# Designing a minibinder against DndE

The target is DNA sulfur modification protein DndE from Salinibacter ruber.

Target sequence: MNFRRMRFTEDISKKLGLLKGRTGITPNILCRIGFCMSVETPSIPDPNEFAERGDREIDRPVLLGTYDPLFVAMIKERCKRDELNATGDELYEHFRAHVHRGVALLYKRVKDLPDMKHLMPDPERVPETADE

Starting binder: MKKISKKVMKRLRKVIFLMQIPVDIEKVKDPEDKEKLYELAAEFLKILAELFAAIGNEEKTEEEVIELLDRAEKAGKKLIKAYKKIIEKEEKKN

This is the structural model for those sequences.
Amino acid sequence: MNFRRMRFTEDISKKLGLLKGRTGITPNILCRIGFCMSVETPSIPDPNEFAERGDREIDRPVLLGTYDPLFVAMIKERCKRDELNATGDELYEHFRAHVHRGVALLYKRVKDLPDMKHLMPDPERVPETADE
Amino acid sequence: MKKISKKVMKRLRKVIFLMQIPVDIEKVKDPEDKEKLYELAAEFLKILAELFAAIGNEEKTEEEVIELLDRAEKAGKKLIKAYKKIIEKEEKKN
């Protein structure tokens, strides 16, 4: 799979910002969750729906982290199920389509929830048994 | 909070905390340990996808979401515990 950084459509970039604001989860992790949701969805996302290249970029090491080989395996397996013989740059376009569709799916699930900002734990504290 | 109870929110907060703990599988030298960590990571990611698909889905019951939260917490803790043991083992060897 050939890419160094992912550029996002303006629409998905906006959803990533809104999701971060609501959940406190960083865009790279939101993309990972969204991708997993997308590959479990039966329909095939169309890369042409996400053809725009907006201003938000996430470098591959930040986007995938230590899970990079796992995401490569997941997109290869999904494309095989979809009977798509994608390699190199074409495999990346399908991977990117799943990330974009996945963020849209995640946004749909989360957008109507009340203030999810309280989902981010204090990184230095373990909450005790609080009464409230 | 339309469908999310305080109980679900508290559990979801724990799962999100586990997601943020760094796990650097590529720094693991032993190939068998590396493969085990990738298997645990794949399981954790799959359960997370099911959980986030269920959250806010009006067709899902609170019991179904709590079951996914339990599975996600167990999978996340298992990954992190295995990682810490493997890294500790490797630091003592060389």
């Amino acid at each position: 799979m050939n890419f160094r950084r992912m550029r996002f459509t303006e629409d998905i970039s906006k959803k990533l910002g809104l999701l971060k604001g609501r959940t406190g989860i960083t865009p790279n992790i939101l993309c990972r969750i969204g991708f997993c949701m997308s590959v479990e969805t039966p329909s095939i996302p169309d890369p042409n729906e996400f053809a725009e290249r907006g201003d938000r970029e996430i470098d591959r090491p930040v986007l995938l982290g230590t899970y990079d080989p796992l995401f490569v395996a997941m997109i290869k397996e999904r494309c095989k199920r979809d009977e798509l013989n994608a390699t190199g740059d074409e495999l990346y376009e399908h991977f990117r389509a799943h990330v974009h569709r996945g963020v849209a799916l995640l946004y749909k699930r989360v957008k109507d929830l009340p203030d999810m900002k309280h989902l981010m734990p204090d990184p230095e504290r373990v909450p005790e048994t609080a009464d409230e | 909070m339309k469908k999310i109870s305080k109980k679900v929110m508290k559990r979801l907060r724990k799962v999100i905390f586990l997601m943020q703990i760094p796990v650097d599988i590529e720094k693991v030298k032993d190939p068998e340990d590396k493969e085990k960590l990738y298997e645990l990571a794949a399981e954790f990611l799959k359960i997370l996808a099911e959980l986030f698909a269920a959250i806010g889905n009006e067709e899902k019951t609170e019991e179904e979401v709590i079951e996914l939260l339990d599975r996600a917490e167990k999978a996340g803790k298992k990954l992190i515990k295995a990682y810490k043991k493997i890294i500790e083992k490797e630091e003592k060897k060389n």

All structures and effects on binding here are computed predictions, untested by experiment.

## 1. M19I and F52M

Problem: What happens when the binder takes M19I in helix 1 and F52M in helix 2?

Solution: The design ranks lower, so the start remains the current lead. M19 originally touches target I33, and F52 meets target I33 and M37. The variant cannot be placed reliably, and neither replacement can be singled out.

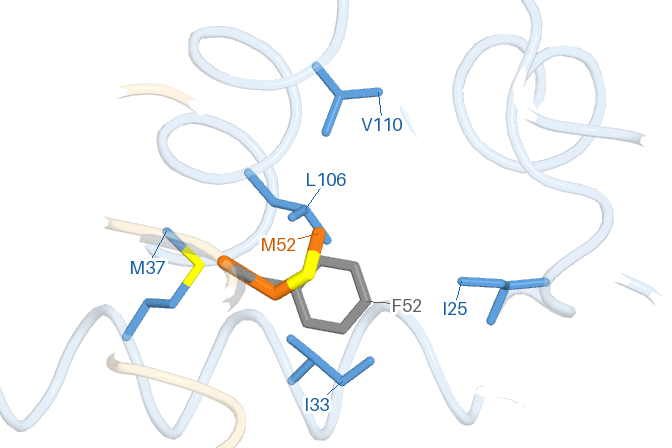
F52M near target I33 and M37, with the old side chain gray, the new orange and target residues blue. In every panel, a dashed line is a polar contact in that particular model; the text follows the consensus of the predictions, so the two can differ.

## 2. Q20E

Problem: Does Q20E, adding negative charge to helix 1, matter?

Solution: Predicted affinity rises, and Q20E is kept. Both side chains lie against target I29, so that contact does not explain the gain. Elsewhere, binder K2 gains a backbone hydrogen bond to target R109, while binder M9 and R13 reach target M116.

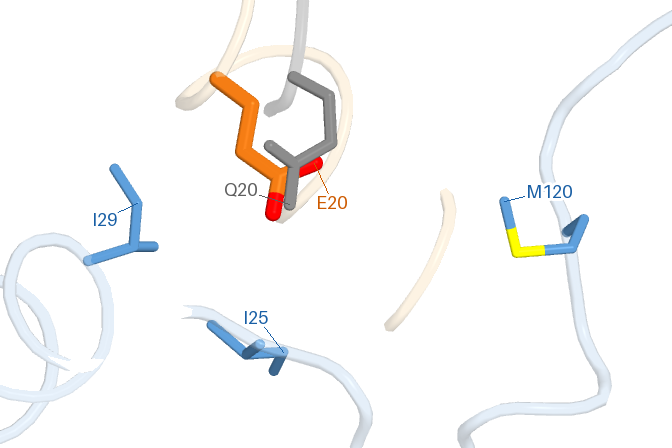
Q20E beside target I25, I29 and M120.

## 3. I4M

Problem: How does I4M fare in the binder's opening loop?

Solution: The modelled interface deteriorates. Isoleucine touches target R109 and L113, whereas methionine retains only L113, and binder M9 and R13 also lose contacts. The stiffer, branched side chain may steady this region.

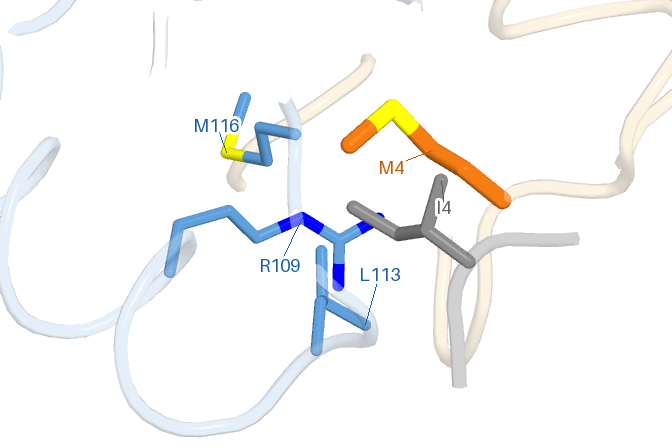
I4M with target R109, L113 and M116.

## 4. R13F

Problem: What if R13F puts an aromatic ring on helix 1?

Solution: The design ranks lower. Arginine rests against target M116 and L119. Phenylalanine instead meets target I25, which loses its contact with binder I16, so the ring seems to gain packing at its neighbor's expense.

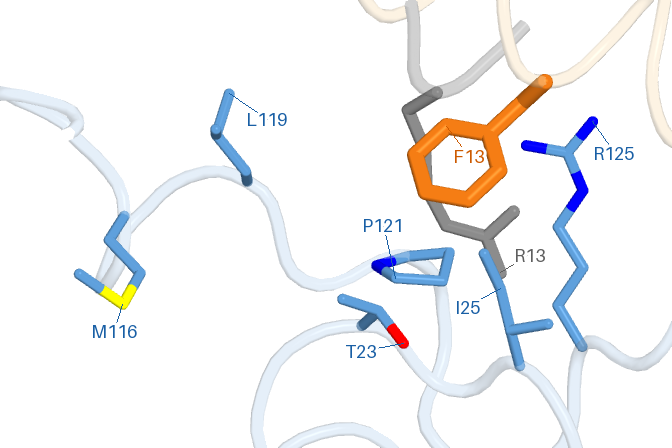
R13F among target I25, M116 and L119.

## 5. E20A

Problem: What follows from shortening a helix 1 side chain with E20A?

Solution: Predicted affinity falls sharply, and no dependable binding arrangement emerges. Alanine may be too short to replace glutamate against target I29, although the lost charge could also matter.

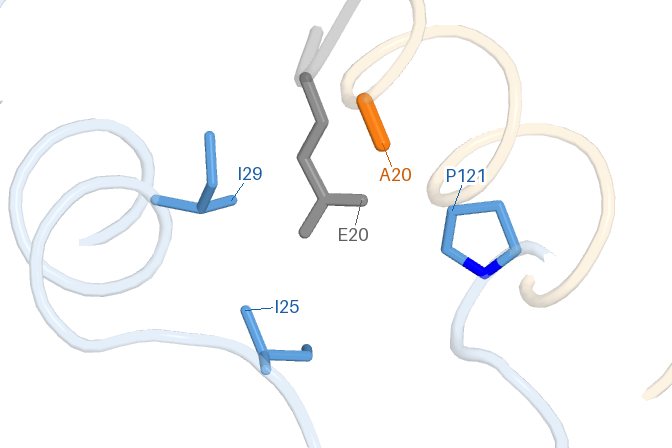
E20A near target I25, I29 and P121.

## 6. E58D

Problem: Does E58D, a shorter acid in the loop after helix 2, make a difference?

Solution: The ranking is essentially unchanged, and the current lead stays. Glutamate only grazes target R109, while aspartate forms a salt bridge with it. Binder K2 loses its backbone hydrogen bond to that arginine, perhaps cancelling the benefit.

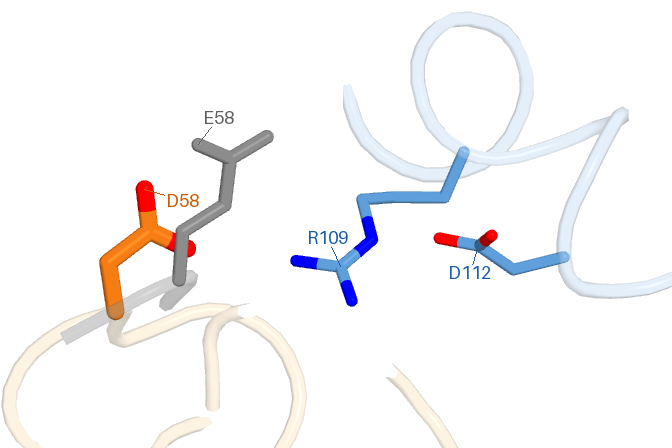
E58D beside target R109 and D112.

## 7. F44P

Problem: How does helix 2 respond to F44P?

Solution: The replacement is predicted to weaken binding greatly, leaving the binder's placement uncertain. F44 only brushes target Y67, so the likelier cause is proline, which lacks the amide hydrogen that helical bonding needs.

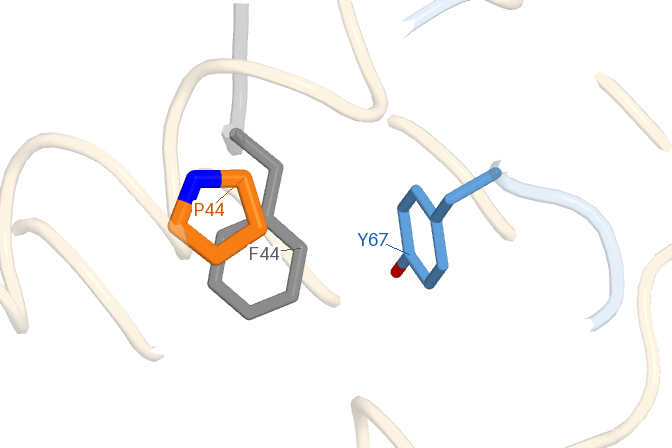
F44P next to target Y67.

## 8. E58K and E88K

Problem: What comes of reversing two charges, with E58K in the loop and E88K in helix 3?

Solution: The design ranks higher, and both replacements carry forward. K58 sits near the like charge of target R109, and position 88 has no stable target contact before or after. Binder F52 trades target M37 for C36. These contacts do not explain the gain, and neither lysine can be credited alone.

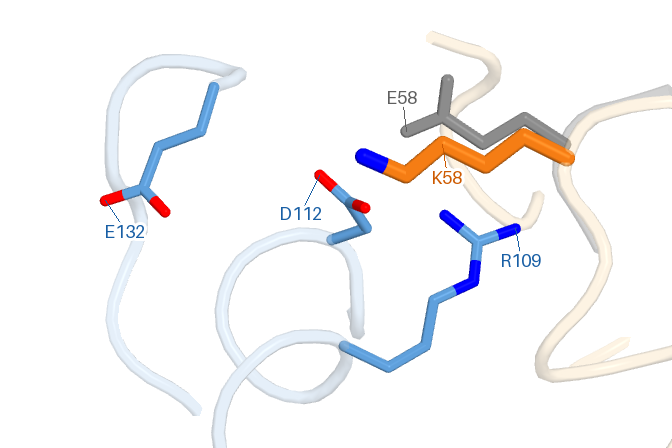
E58K with target R109, D112 and E132.

## 9. E20M and A41Q

Problem: How do E20M in helix 1 and A41Q in helix 2 fare together?

Solution: The modelled interface deteriorates severely, with no trustworthy pose. In the current lead, E20 meets target I29 and A41 meets target Y67. Losing the charge, crowding the tyrosine, or both could be responsible.

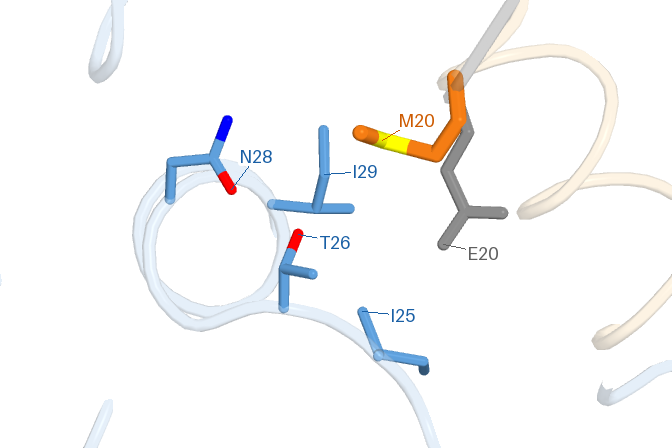
E20M, laid onto the earlier pose, near target I25, N28 and I29.

## 10. M1L and L48V

Problem: What about M1L at the binder's tip, with L48V in helix 2?

Solution: Predicted affinity falls steeply. Neither original residue touches the target consistently. L1 now makes a backbone hydrogen bond to target R109 and V48 skims target C36, but the binder shifts, and its K2, M9 and F52 lose contacts. Valine's weaker preference for helices might contribute, though its effect is not isolated.

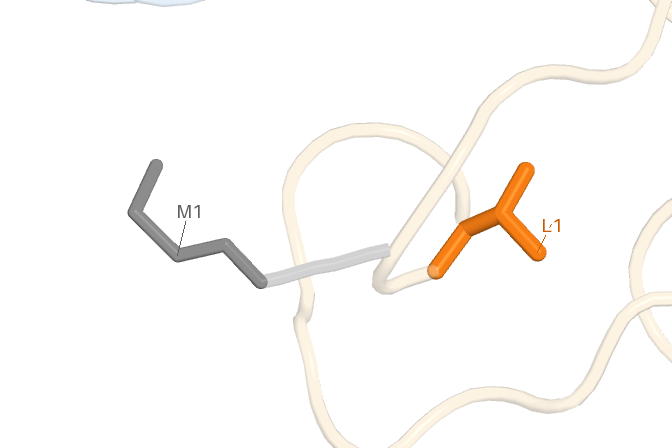
M1L, with the old binder laid onto the new pose and no target residue close enough to draw.

## 11. A53G

Problem: What does removing a methyl group from helix 2 with A53G do?

Solution: The modelled interface improves greatly, making this design the current lead. Alanine presses against target E40, whereas glycine only lightly meets target M37 and E40. Binder F52 regains target M37, and binder V23 and I25 engage target T66 through packing and a backbone hydrogen bond, respectively. The extra room plausibly lets the binder settle more snugly.

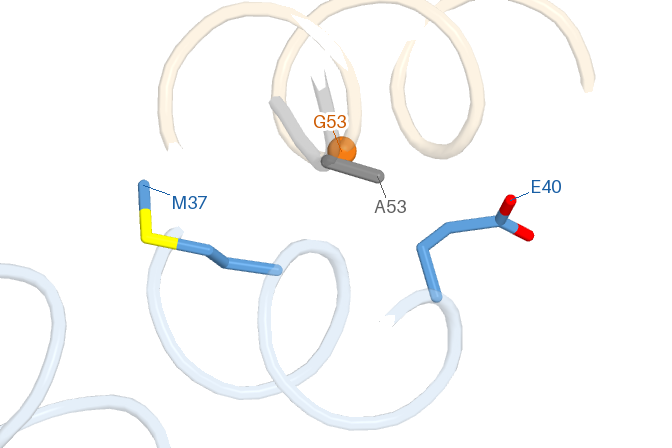
A53G facing target M37 and E40.

## 12. L79N

Problem: How does the polar replacement L79N in helix 3 perform?

Solution: It is predicted to weaken binding. Leucine's packing against target Y67 gives way to a hydrogen bond, while binder F44 and L45 lose target Y67 and F71, respectively. This aromatic patch appears to prefer a nonpolar cover.

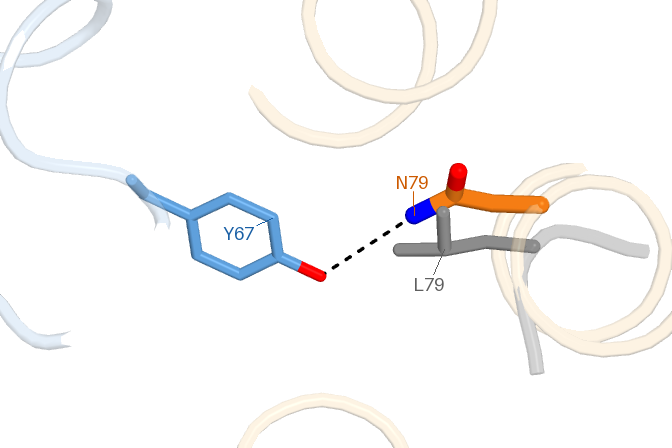
L79N beside target Y67.

## 13. R13F

Problem: What does R13F in helix 1 do now that the current lead has changed?

Solution: Predicted affinity holds about level, and R13 stays. This time phenylalanine keeps target M116 and L119 and adds target I25 and P121. Binder K3 and I4 engage target D112, but losses at target T66 and L70 may offset these gains. A replacement's effect evidently depends on its background.

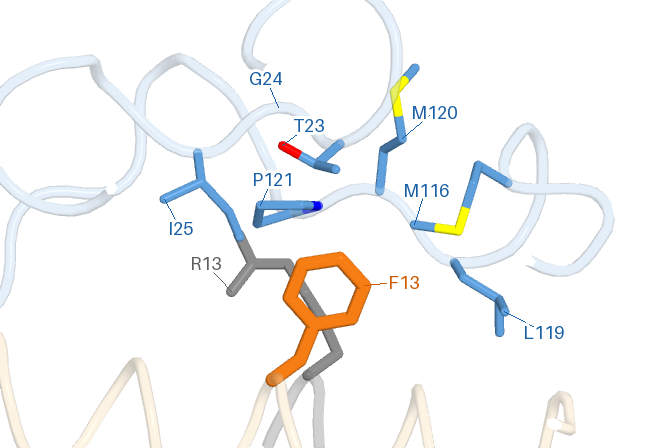
R13F among target I25, M116, L119 and P121.

## 14. F52I

Problem: What results when F52I gives helix 2 a smaller, branched side chain?

Solution: The design ranks far lower and finds no reliable pose. Phenylalanine spans target I33, C36 and M37, a nonpolar surface that isoleucine probably cannot cover.

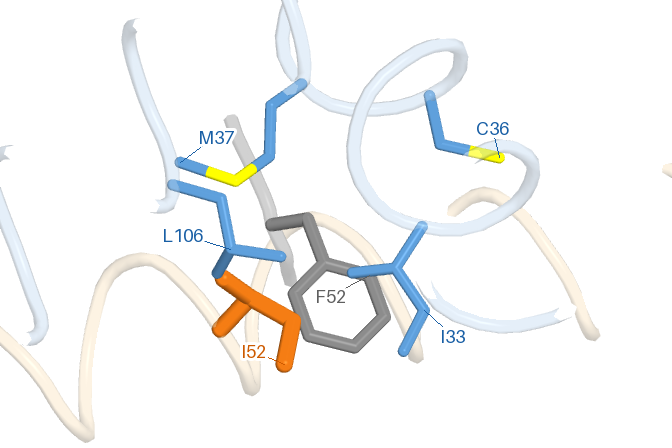
F52I facing target I33, C36 and M37.

## 15. F52W

Problem: And what results from a larger ring there, F52W?

Solution: Predicted affinity again falls sharply, with the placement unresolved. Tryptophan may be too bulky for phenylalanine's space beside target I33, C36 and M37, suggesting that shape matters as well as hydrophobicity.

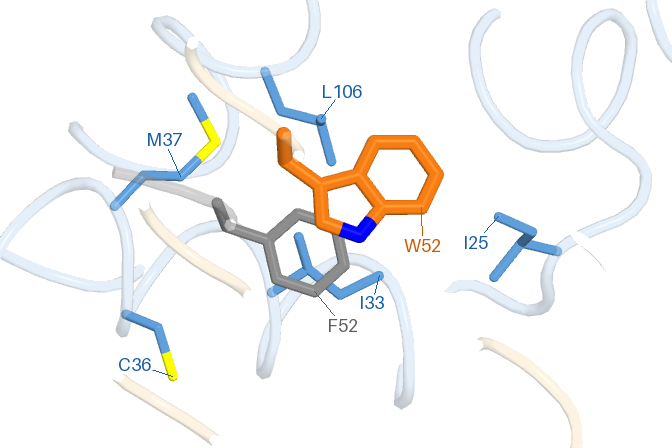
F52W near target I33, C36, M37 and L106.

## 16. R13K

Problem: How does R13K, which preserves the charge on helix 1, compare?

Solution: It is predicted to weaken binding considerably. Lysine keeps target L119 but exchanges target M116 for H118, hydrogen bonding to its backbone. Binder M9, V23 and K58 also lose contacts. Since neutral phenylalanine is tolerated in this background, packing probably matters more here than charge.

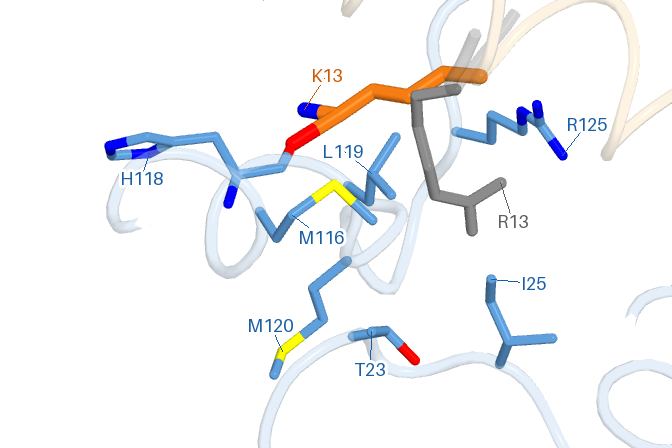
R13K with target M116, H118 and L119.

## What DndE wants from a binder

Design 11 is the best overall. It carries Q20E, A53G, E58K and E88K, ranks far higher than the start and has a confidently predicted interface.

Final binder: MKKISKKVMKRLRKVIFLMEIPVDIEKVKDPEDKEKLYELAAEFLKILAELFGAIGNKEKTEEEVIELLDRAEKAGKKLIKAYKKIIKKEEKKN

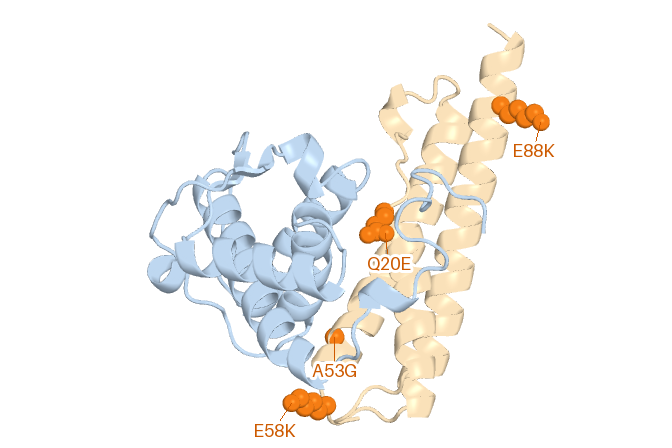
The final complex, with the target pale blue, the binder pale orange and side chains that differ from the start as orange spheres.

The predictions favor a largely nonpolar interface. Binder F52 covers target I33, C36 and M37, with glycine preferred over alanine beside it at 53. Binder A41, F44, L45 and L79 surround target Y67, while the loop holding binder V23 and I25 meets target T66. Binder I4, M9 and R13 line the target stretch from L113 to L119, with a branched side chain favored at 4 and broad packing at 13.

Among charged binder residues, glutamate is favored at 20, against target I29. The lysines at 58 and 88 are supported only as a pair, with K58 forming a salt bridge to target D112 in the final model.

The predictions argue against resizing binder F52, trimming E20 to alanine, or placing proline at 44, asparagine at 79 or lysine at 13. A new hydrogen bond appears to be poor compensation here for lost packing.